Student: The target is an HTH HARE-type domain-containing protein from Clupeocephala: MKDKQKRKKERTWAEAARMVLENFSDAPMTPKQILHVIQTKGLKEMRGTAPLACLVTMLHSQVRGDRVKNSIFFKLPGRMSLFTLKVL

The starting binder is a nanobody: EVQLVESGGGLVQPGGSLRLSCAASGFTSPIAYYGWFRQAPGQEREFVALIVPKTGITDYEDSAKGRFTISRDNAKNTVYLQMNSLKPEDTGVYFCAAAVRSRVRGELKYYWGQGTQVTVSS

Predicted complex (target, then binder):
Amino acid sequence: MKDKQKRKKERTWAEAARMVLENFSDAPMTPKQILHVIQTKGLKEMRGTAPLACLVTMLHSQVRGDRVKNSIFFKLPGRMSLFTLKVL
Amino acid sequence: EVQLVESGGGLVQPGGSLRLSCAASGFTSPIAYYGWFRQAPGQEREFVALIVPKTGITDYEDSAKGRFTISRDNAKNTVYLQMNSLKPEDTGVYFCAAAVRSRVRGELKYYWGQGTQVTVSS
């Protein structure tokens, strides 16, 4: 759909979240905290009306079901929805 | 050598209080979080509480919220679990854990203490 923008590849939510967790914090973070850094550091353009919901949906898709083994993301136990990276 | 040494367990009556301590030593990599887990006979080890040392963020399993408080003394590398309003169903072996990011694919690497017994009975 974005044929005229092929040379300007947009960063995905997963790539932006990885950059935050890898480069801007070595502590587990909530999606709200991750989004705040994404926004303040300009790591992804905020297109559409629900960036937090998009980030939350992506993160949960990475830590549930069959995707868990191939994901770089890990969700801590508890109810705060804290995320970190699995691998160095 | 990495060590986690728990203390503070014991026998208490329902409604009583205990404070568990976990002294951490020998860690050379950043710790993602410290946690307390418990295991009753014949059951799986269950999450109780965690603290993220860098930020001080805490979290609890549902039955512990409002009764238990996890805290950390950075100067002593010691994690505490203050347990109030104890119930018989809190009985079990309480384990301190430290979770660090593993260099091997998979889960966070957990280091465990030996556990301390908490018994709540009349």
């Amino acid at each position: 759909m974005k044929d005229k923008q092929k040379r300007k590849k947009e960063r995905t939510w997963a790539e932006a979240a990885r950059m935050v967790l890898e480069n801007f914090s070595d502590a587990p973070m909530t999606p709200k905290q991750i989004l705040h850094v994404i926004q303040t550091k300009g790591l992804k353009e905020m297109r559409g009306t629900a960036p937090l919901a998009c980030l939350v949906t992506m993160l949960h898709s990475q830590v549930r079901g069959d995707r868990v083994k191939n994901s770089i993301f890990f969700k801590l136990p508890g109810r705060m929805s804290l995320f970190t990276l699995k691998v160095l | 050598e990495v060590q986690l040494v728990e203390s503070g367990g014991g026998l208490v009556q329902p409604g009583g209080s205990l404070r568990l301590s976990c002294a951490a030593s020998g860690f050379t990599s950043p710790i993602a979080y410290y946690g307390w887990f418990r295991q009753a006979p014949g059951q799986e080890r269950e999450f109780v509480a965690l603290i993220v040392p860098k930020t001080g963020i805490t979290d609890y399993e549902d039955s512990a919220k409002g009764r238990f408080t996890i805290s950390r003394d950075n100067a002593k590398n010691t994690v505490y679990l203050q347990m109030n309003s104890l119930k018989p169903e809190d009985t079990g072996v309480y384990f301190c854990a430290a979770a660090v990011r593993s260099r091997v694919r998979g889960e966070l690497k957990y280091y465990w203490g030996q556990g301390t017994q908490v018994t709540v009975s009349s």

Where do they meet?

Tutor: The site includes target loop residues D26 to P28 and L76 to M80, strand residues F74, T84 and L85, and the tail ending at L88. Numbering runs sequentially along each chain, without an antibody scheme. Every structure and outcome here is computed rather than measured.

Student: Is the binder weaker or stronger with P30R and L108T?

Tutor: Much weaker, by prediction, with no reliable pose. In CDR1, P30 has no steady contact, while L108 in CDR3 rests on target F74 and T84. Smaller, polar threonine may suit that patch poorly, but either mutation could be responsible.

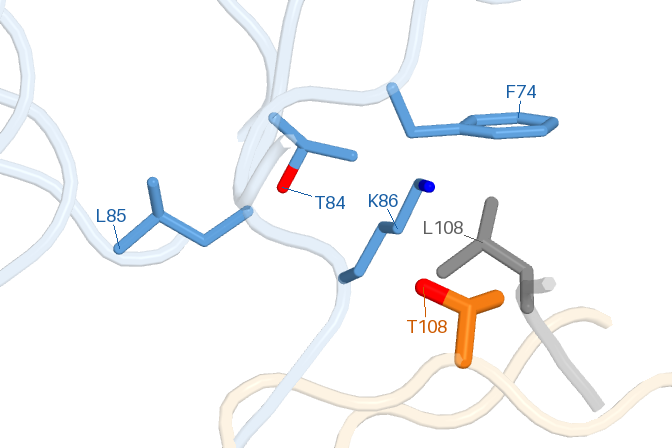
L108T laid onto the parent's pose, with the old side chain gray, the new orange, and target F74 and T84 blue. In every panel, a dashed line is a polar contact in that particular model; the text follows the consensus of the predictions, so the two can differ.

Student: Which way does affinity move with I57Y?

Tutor: Downward, in the model. I57 in CDR2 lies against target M80 and L82, and the variant cannot be placed confidently. Tyrosine may be too bulky for that hydrophobic spot.

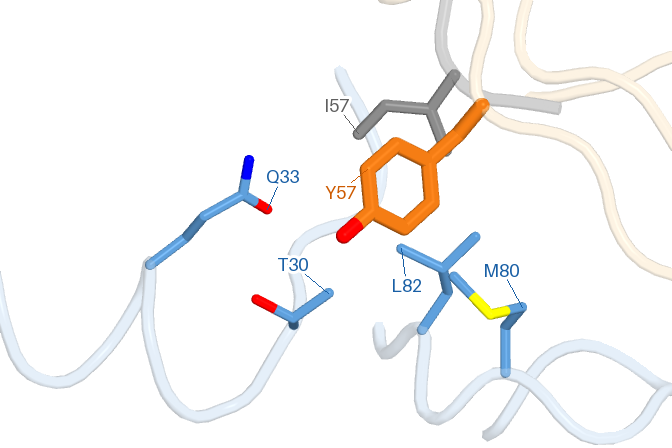
I57Y beside target M80 and L82.

Student: Is L108Y favourable for binding?

Tutor: It is predicted to be neutral, so the start remains the parent. Tyrosine keeps target T84 but loses F74. Binder Y33 gains target P28 and binder R101 gains E22 and D26, while binder L50 loses P77. These shifts may cancel.

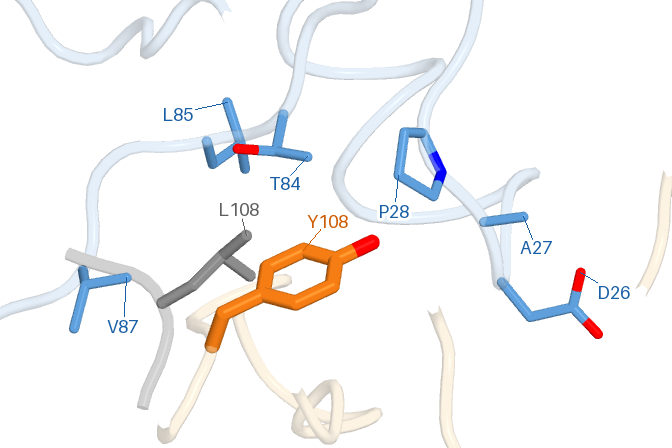
L108Y near target T84 and V87, with the parent laid onto the new pose.

Student: Weaker or stronger with A32I?

Tutor: Much stronger, by prediction, and this becomes the parent. The CDR1 residue keeps target P28 and now reaches T84, plausibly filling space that alanine leaves empty. Binder R101 also gains a hydrogen bond to the target's L85 backbone, and both it and binder L108 meet K86.

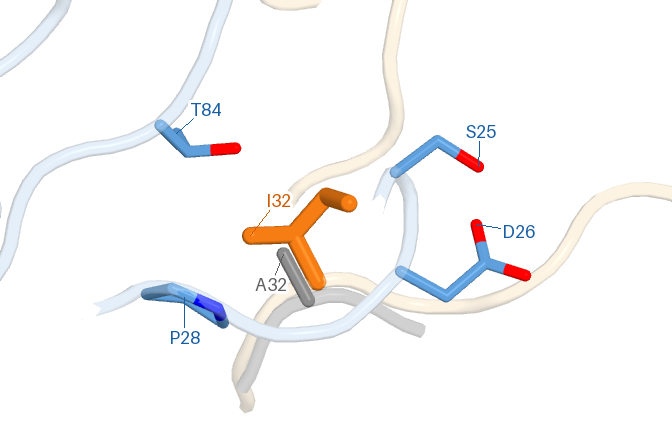
A32I beside target P28 and T84.

Student: Where does affinity go with L50W and D59V?

Tutor: Sharply downward in the model, with no dependable pose. In the parent's CDR2, L50 covers target L76 and P77, and D59 hydrogen-bonds to the backbone of target R79 and M80. Tryptophan may crowd its patch, and valine's side chain cannot hydrogen-bond, but their effects aren't separated.

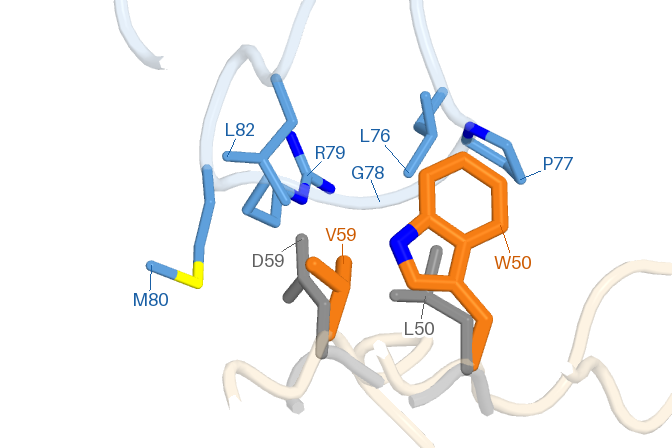
L50W and D59V laid onto the parent's pose, near target L76 to M80.

Student: Is R101L a favourable mutation?

Tutor: No, it is predicted to be unfavourable. R101 in CDR3 lies along the target's tail and hydrogen-bonds to T84 and the S25 and L85 backbones. Leucine retains only packing against target K86 and L88, and binder L108 loses K86. The missing polar contacts probably matter.

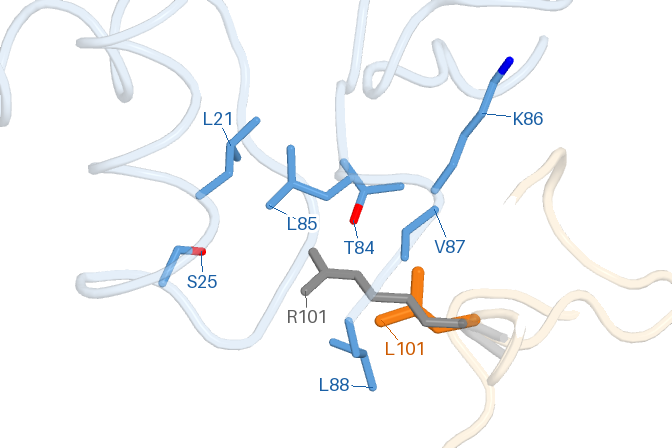
R101L among target S25 and T84 to L88.

Student: Weaker or stronger with I57L and R101F?

Tutor: Far weaker, as modelled, and the pose is uncertain. Phenylalanine cannot supply arginine's hydrogen bonds, and leucine alters the shape facing target M80. Either could contribute.

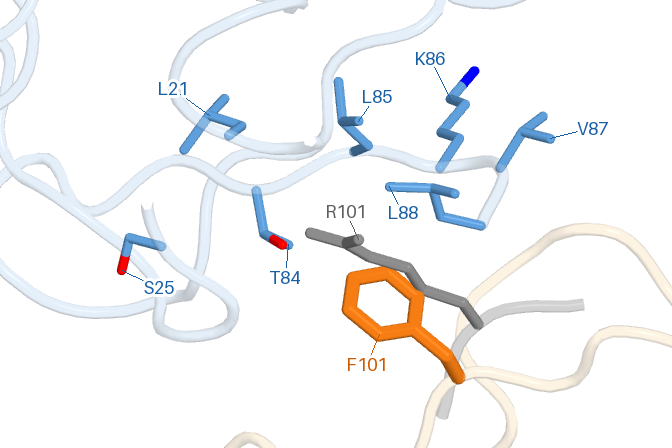
R101F among target S25 and T84 to L88.

Student: Which way does G106S move affinity?

Tutor: Nowhere much, by prediction, so the parent stays. G106 in CDR3 only grazes target K86. Serine makes a backbone hydrogen bond to it, with no evident benefit.

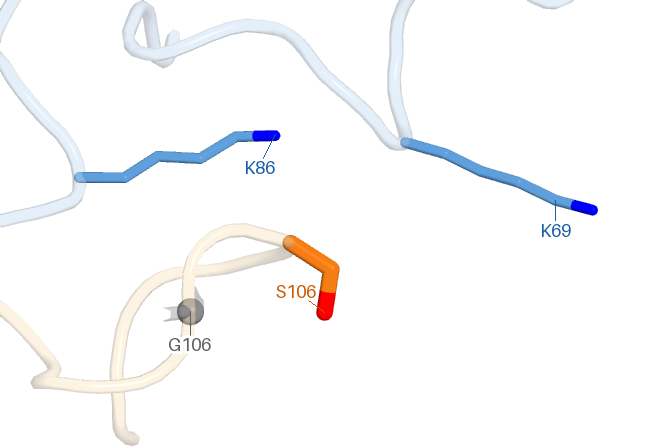
G106S near target K69 and K86, with the parent laid onto the new pose.

Student: Does G106R favour binding?

Tutor: Yes, in the model, and it joins A32I in the parent. In place of glycine's glancing contact with target K86, arginine hydrogen-bonds to the target's N70 backbone. Its length may offer a reach that serine lacks.

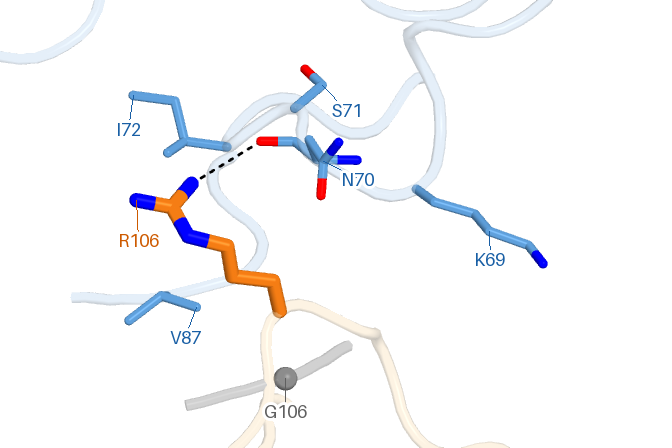
G106R beside target K69 to I72.

Student: Is the binder weaker or stronger with Y33T?

Tutor: Weaker, by prediction. Y33 in CDR1 sits against target L76 and P77, whereas threonine touches P28 and L76. Aromatic rings pack well on proline, so losing P77 may be the cost. Binder R101 also loses target K86 and V87, although binder I32 gains D26 and binder D59 gains R79.

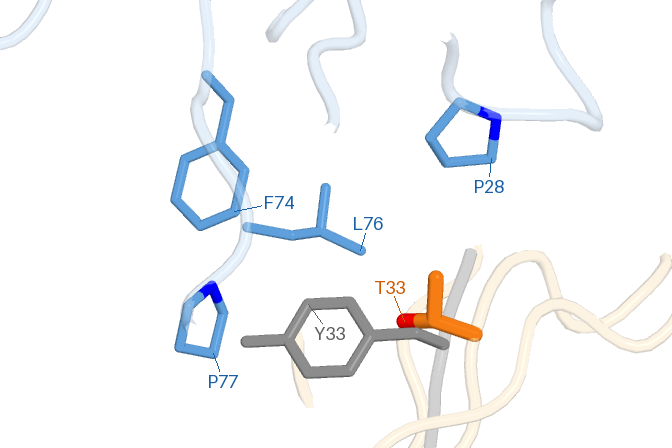
Y33T near target P28, L76 and P77.

Student: Where does affinity go with I32V and L108Y?

Tutor: Steeply downward, as computed. Valine still touches target P28, tyrosine keeps F74 and K86 while adding T84, and binder R101 loses target V87. Those contacts hardly explain the drop. The earlier neutrality of L108Y casts suspicion on I32V, but that comes from a different parent.

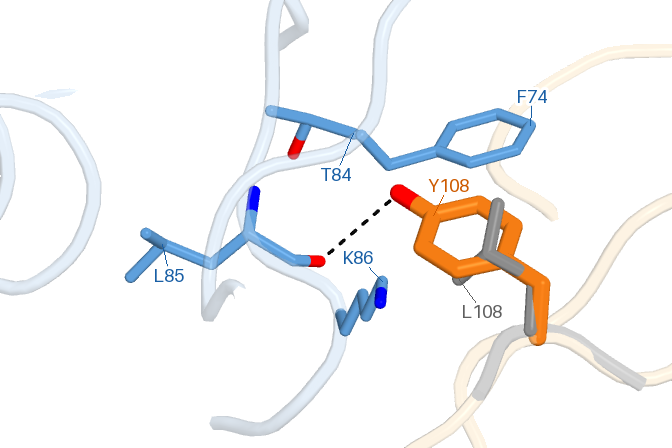
L108Y beside target F74, T84 and K86.

Student: Are Y33K and Y110F favourable together?

Tutor: No, they are predicted to be very unfavourable, leaving no reliable pose. Lysine puts a charge where a ring covers target L76 and P77, while Y110 in CDR3 only brushes target F74. Y33K seems the likelier cause, though it isn't isolated.

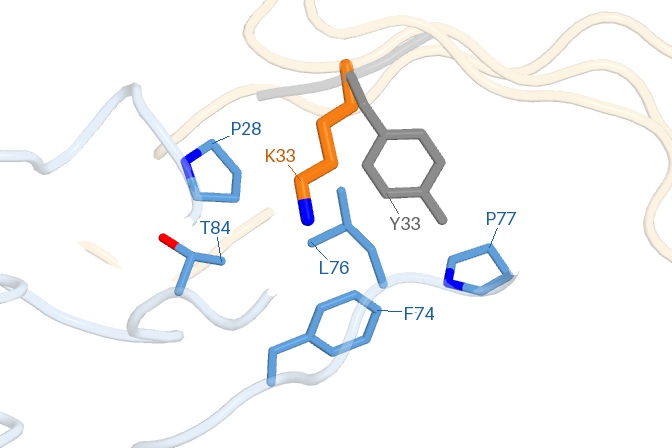
Y33K laid onto the parent's pose, near target L76 and P77.

Student: Weaker or stronger with R101L, now that the parent carries G106R?

Tutor: Far weaker, in the model. The hydrogen bonds to target T84 and L85 disappear, and leucine merely skims L85, K86 and L88. Binder D59 gains target R79, apparently too little to compensate.

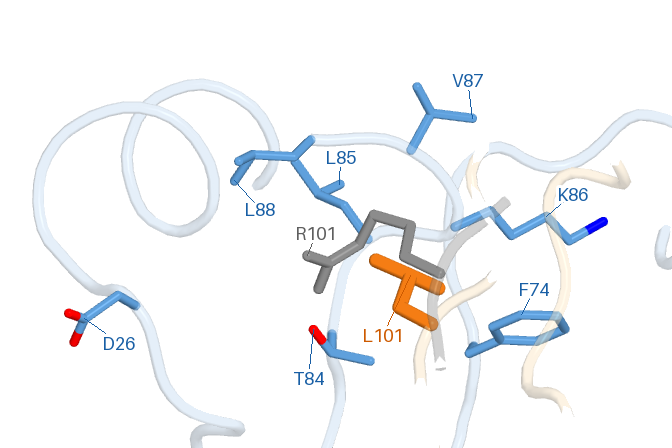
R101L near target D26 and T84 to L88.

Student: Which direction does affinity take with D59L?

Tutor: Sharply downward, by prediction, without a trustworthy pose. Aspartate nestles against target G78 and M80 and bonds to the R79 and M80 backbone. Leucine has a similar shape but cannot accept hydrogen bonds, which may leave those backbone amides unsatisfied.

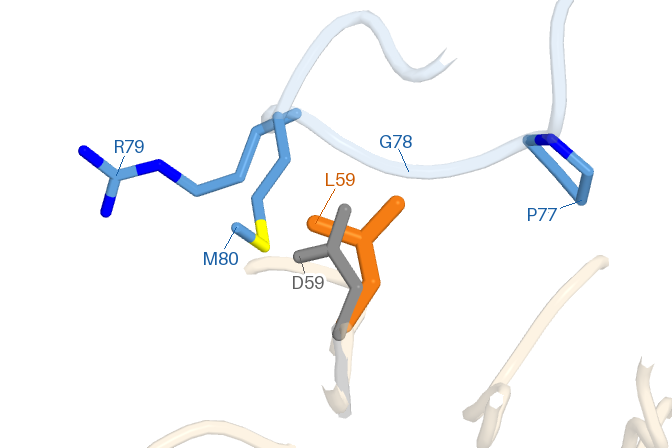
D59L laid onto the parent's pose, beside target P77 to M80.

Student: Is D59Y favourable?

Tutor: No, strongly unfavourable as modelled, and again the placement is uncertain. Tyrosine can hydrogen-bond, but its hydroxyl probably lies too far out to replace aspartate at that target loop.

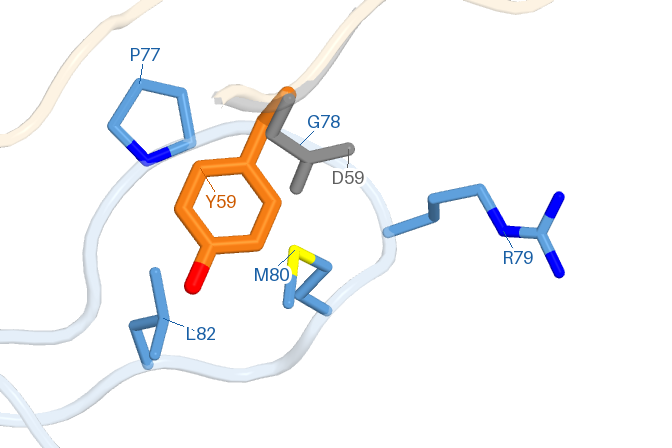
D59Y laid onto the parent's pose, near target P77 to M80 and L82.

Student: Weaker or stronger with D59N?

Tutor: Much weaker, by prediction, with no settled pose. Asparagine is nearly aspartate's size but loses the charge and trades an acceptor oxygen for a donor group. With leucine and tyrosine, this suggests that the target's R79 and M80 backbone wants a short carboxylate.

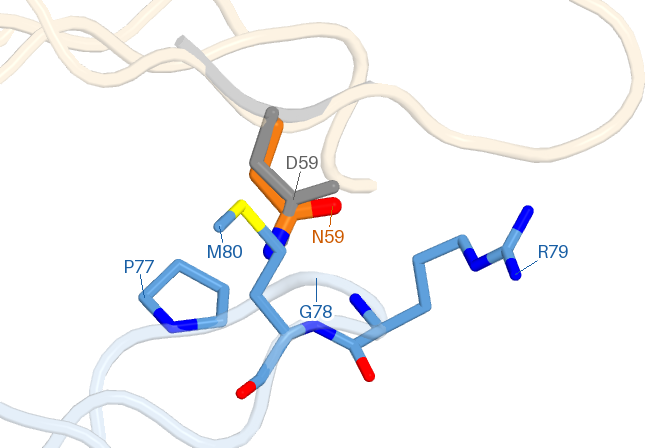
D59N laid onto the parent's pose, beside target P77 to M80.

Student: Which way does affinity move with I57W and L108W?

Tutor: Far downward in the model, which finds no convincing pose. The parent's I57 touches target M80, and its L108 touches F74 and K86. Tryptophan could crowd either site.

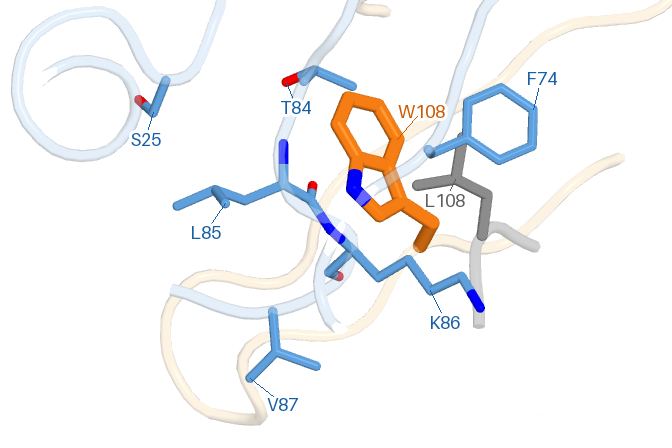
L108W laid onto the parent's pose, near target F74 and K86.

Student: Does R101A favour binding?

Tutor: No, it is predicted to be unfavourable. Alanine keeps only target L88, giving up the bonds to T84 and L85, which again points to arginine's polar reach. The contacts don't explain why it costs less than leucine in this parent.

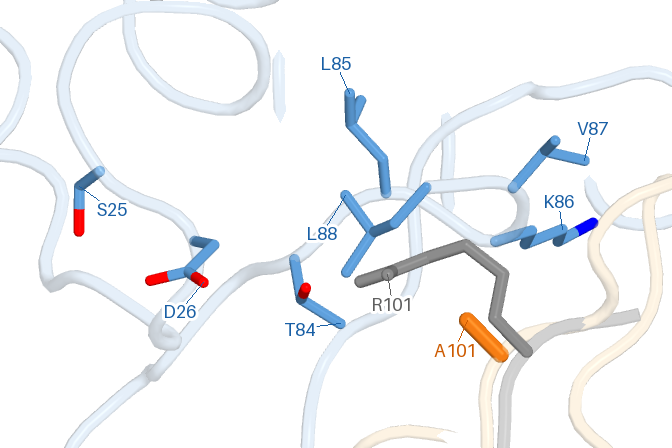
R101A near target T84 to L88.

Student: Weaker or stronger with P30G and A99L?

Tutor: Stronger, by prediction, and both are kept. Binder position 30 has no steady contact before or after, while L99 in CDR3 reaches target F74, which alanine does not. Binder R106 gains packing and a backbone hydrogen bond with target L88, and binder E107 meets V87, while binder R101 loses K86 and V87. Covering F74 may help, as may a more flexible CDR1, so neither mutation gets sole credit.

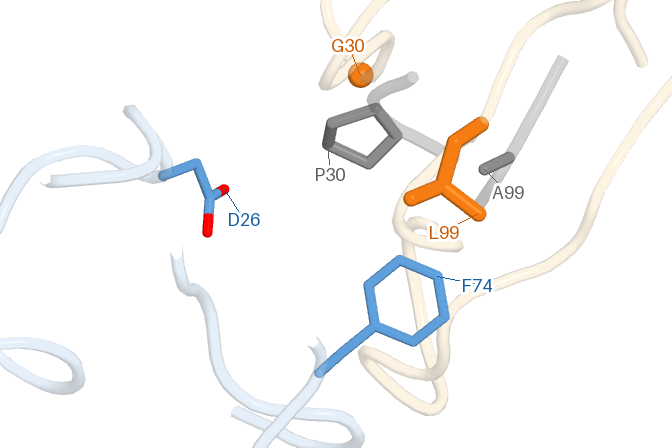
A99L and P30G with target D26 and F74.

Student: Which design is best overall?

Tutor: The one carrying P30G, A32I, A99L and G106R, with a confident modelled interface and much stronger predicted binding than the start: EVQLVESGGGLVQPGGSLRLSCAASGFTSGIIYYGWFRQAPGQEREFVALIVPKTGITDYEDSAKGRFTISRDNAKNTVYLQMNSLKPEDTGVYFCAALVRSRVRRELKYYWGQGTQVTVSS

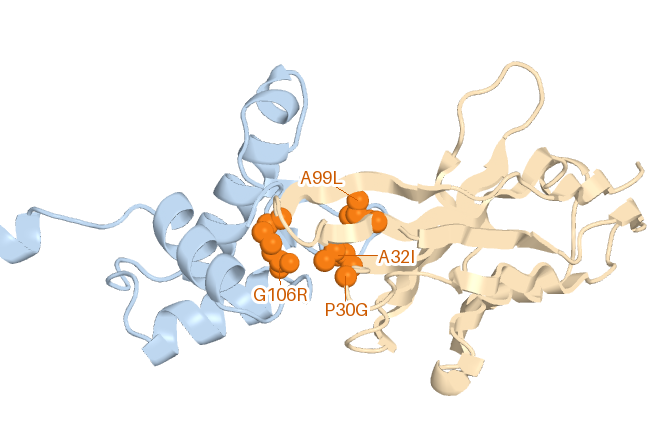
The final complex, with the target pale blue, the binder pale orange and side chains differing from the start as orange spheres.

Student: What does this target want from a binder?

Tutor: The predictions favour fitted hydrophobic packing: binder I32 on target P28, binder Y33 and L50 on target L76 and P77, binder I57 on target M80 and L82, and binder L99 and L108 on target F74.

They also favour specific polar partners. Binder position 59 wants aspartate for the target's R79 and M80 backbone, and position 101 wants arginine for target T84 and L85. Arginine suits position 106 too, and in the final model both arginines form salt bridges with target D26.

They argue against replacing binder D59, even with asparagine, making R101 nonpolar, removing the ring of Y33, or putting a bulky aromatic at position 57.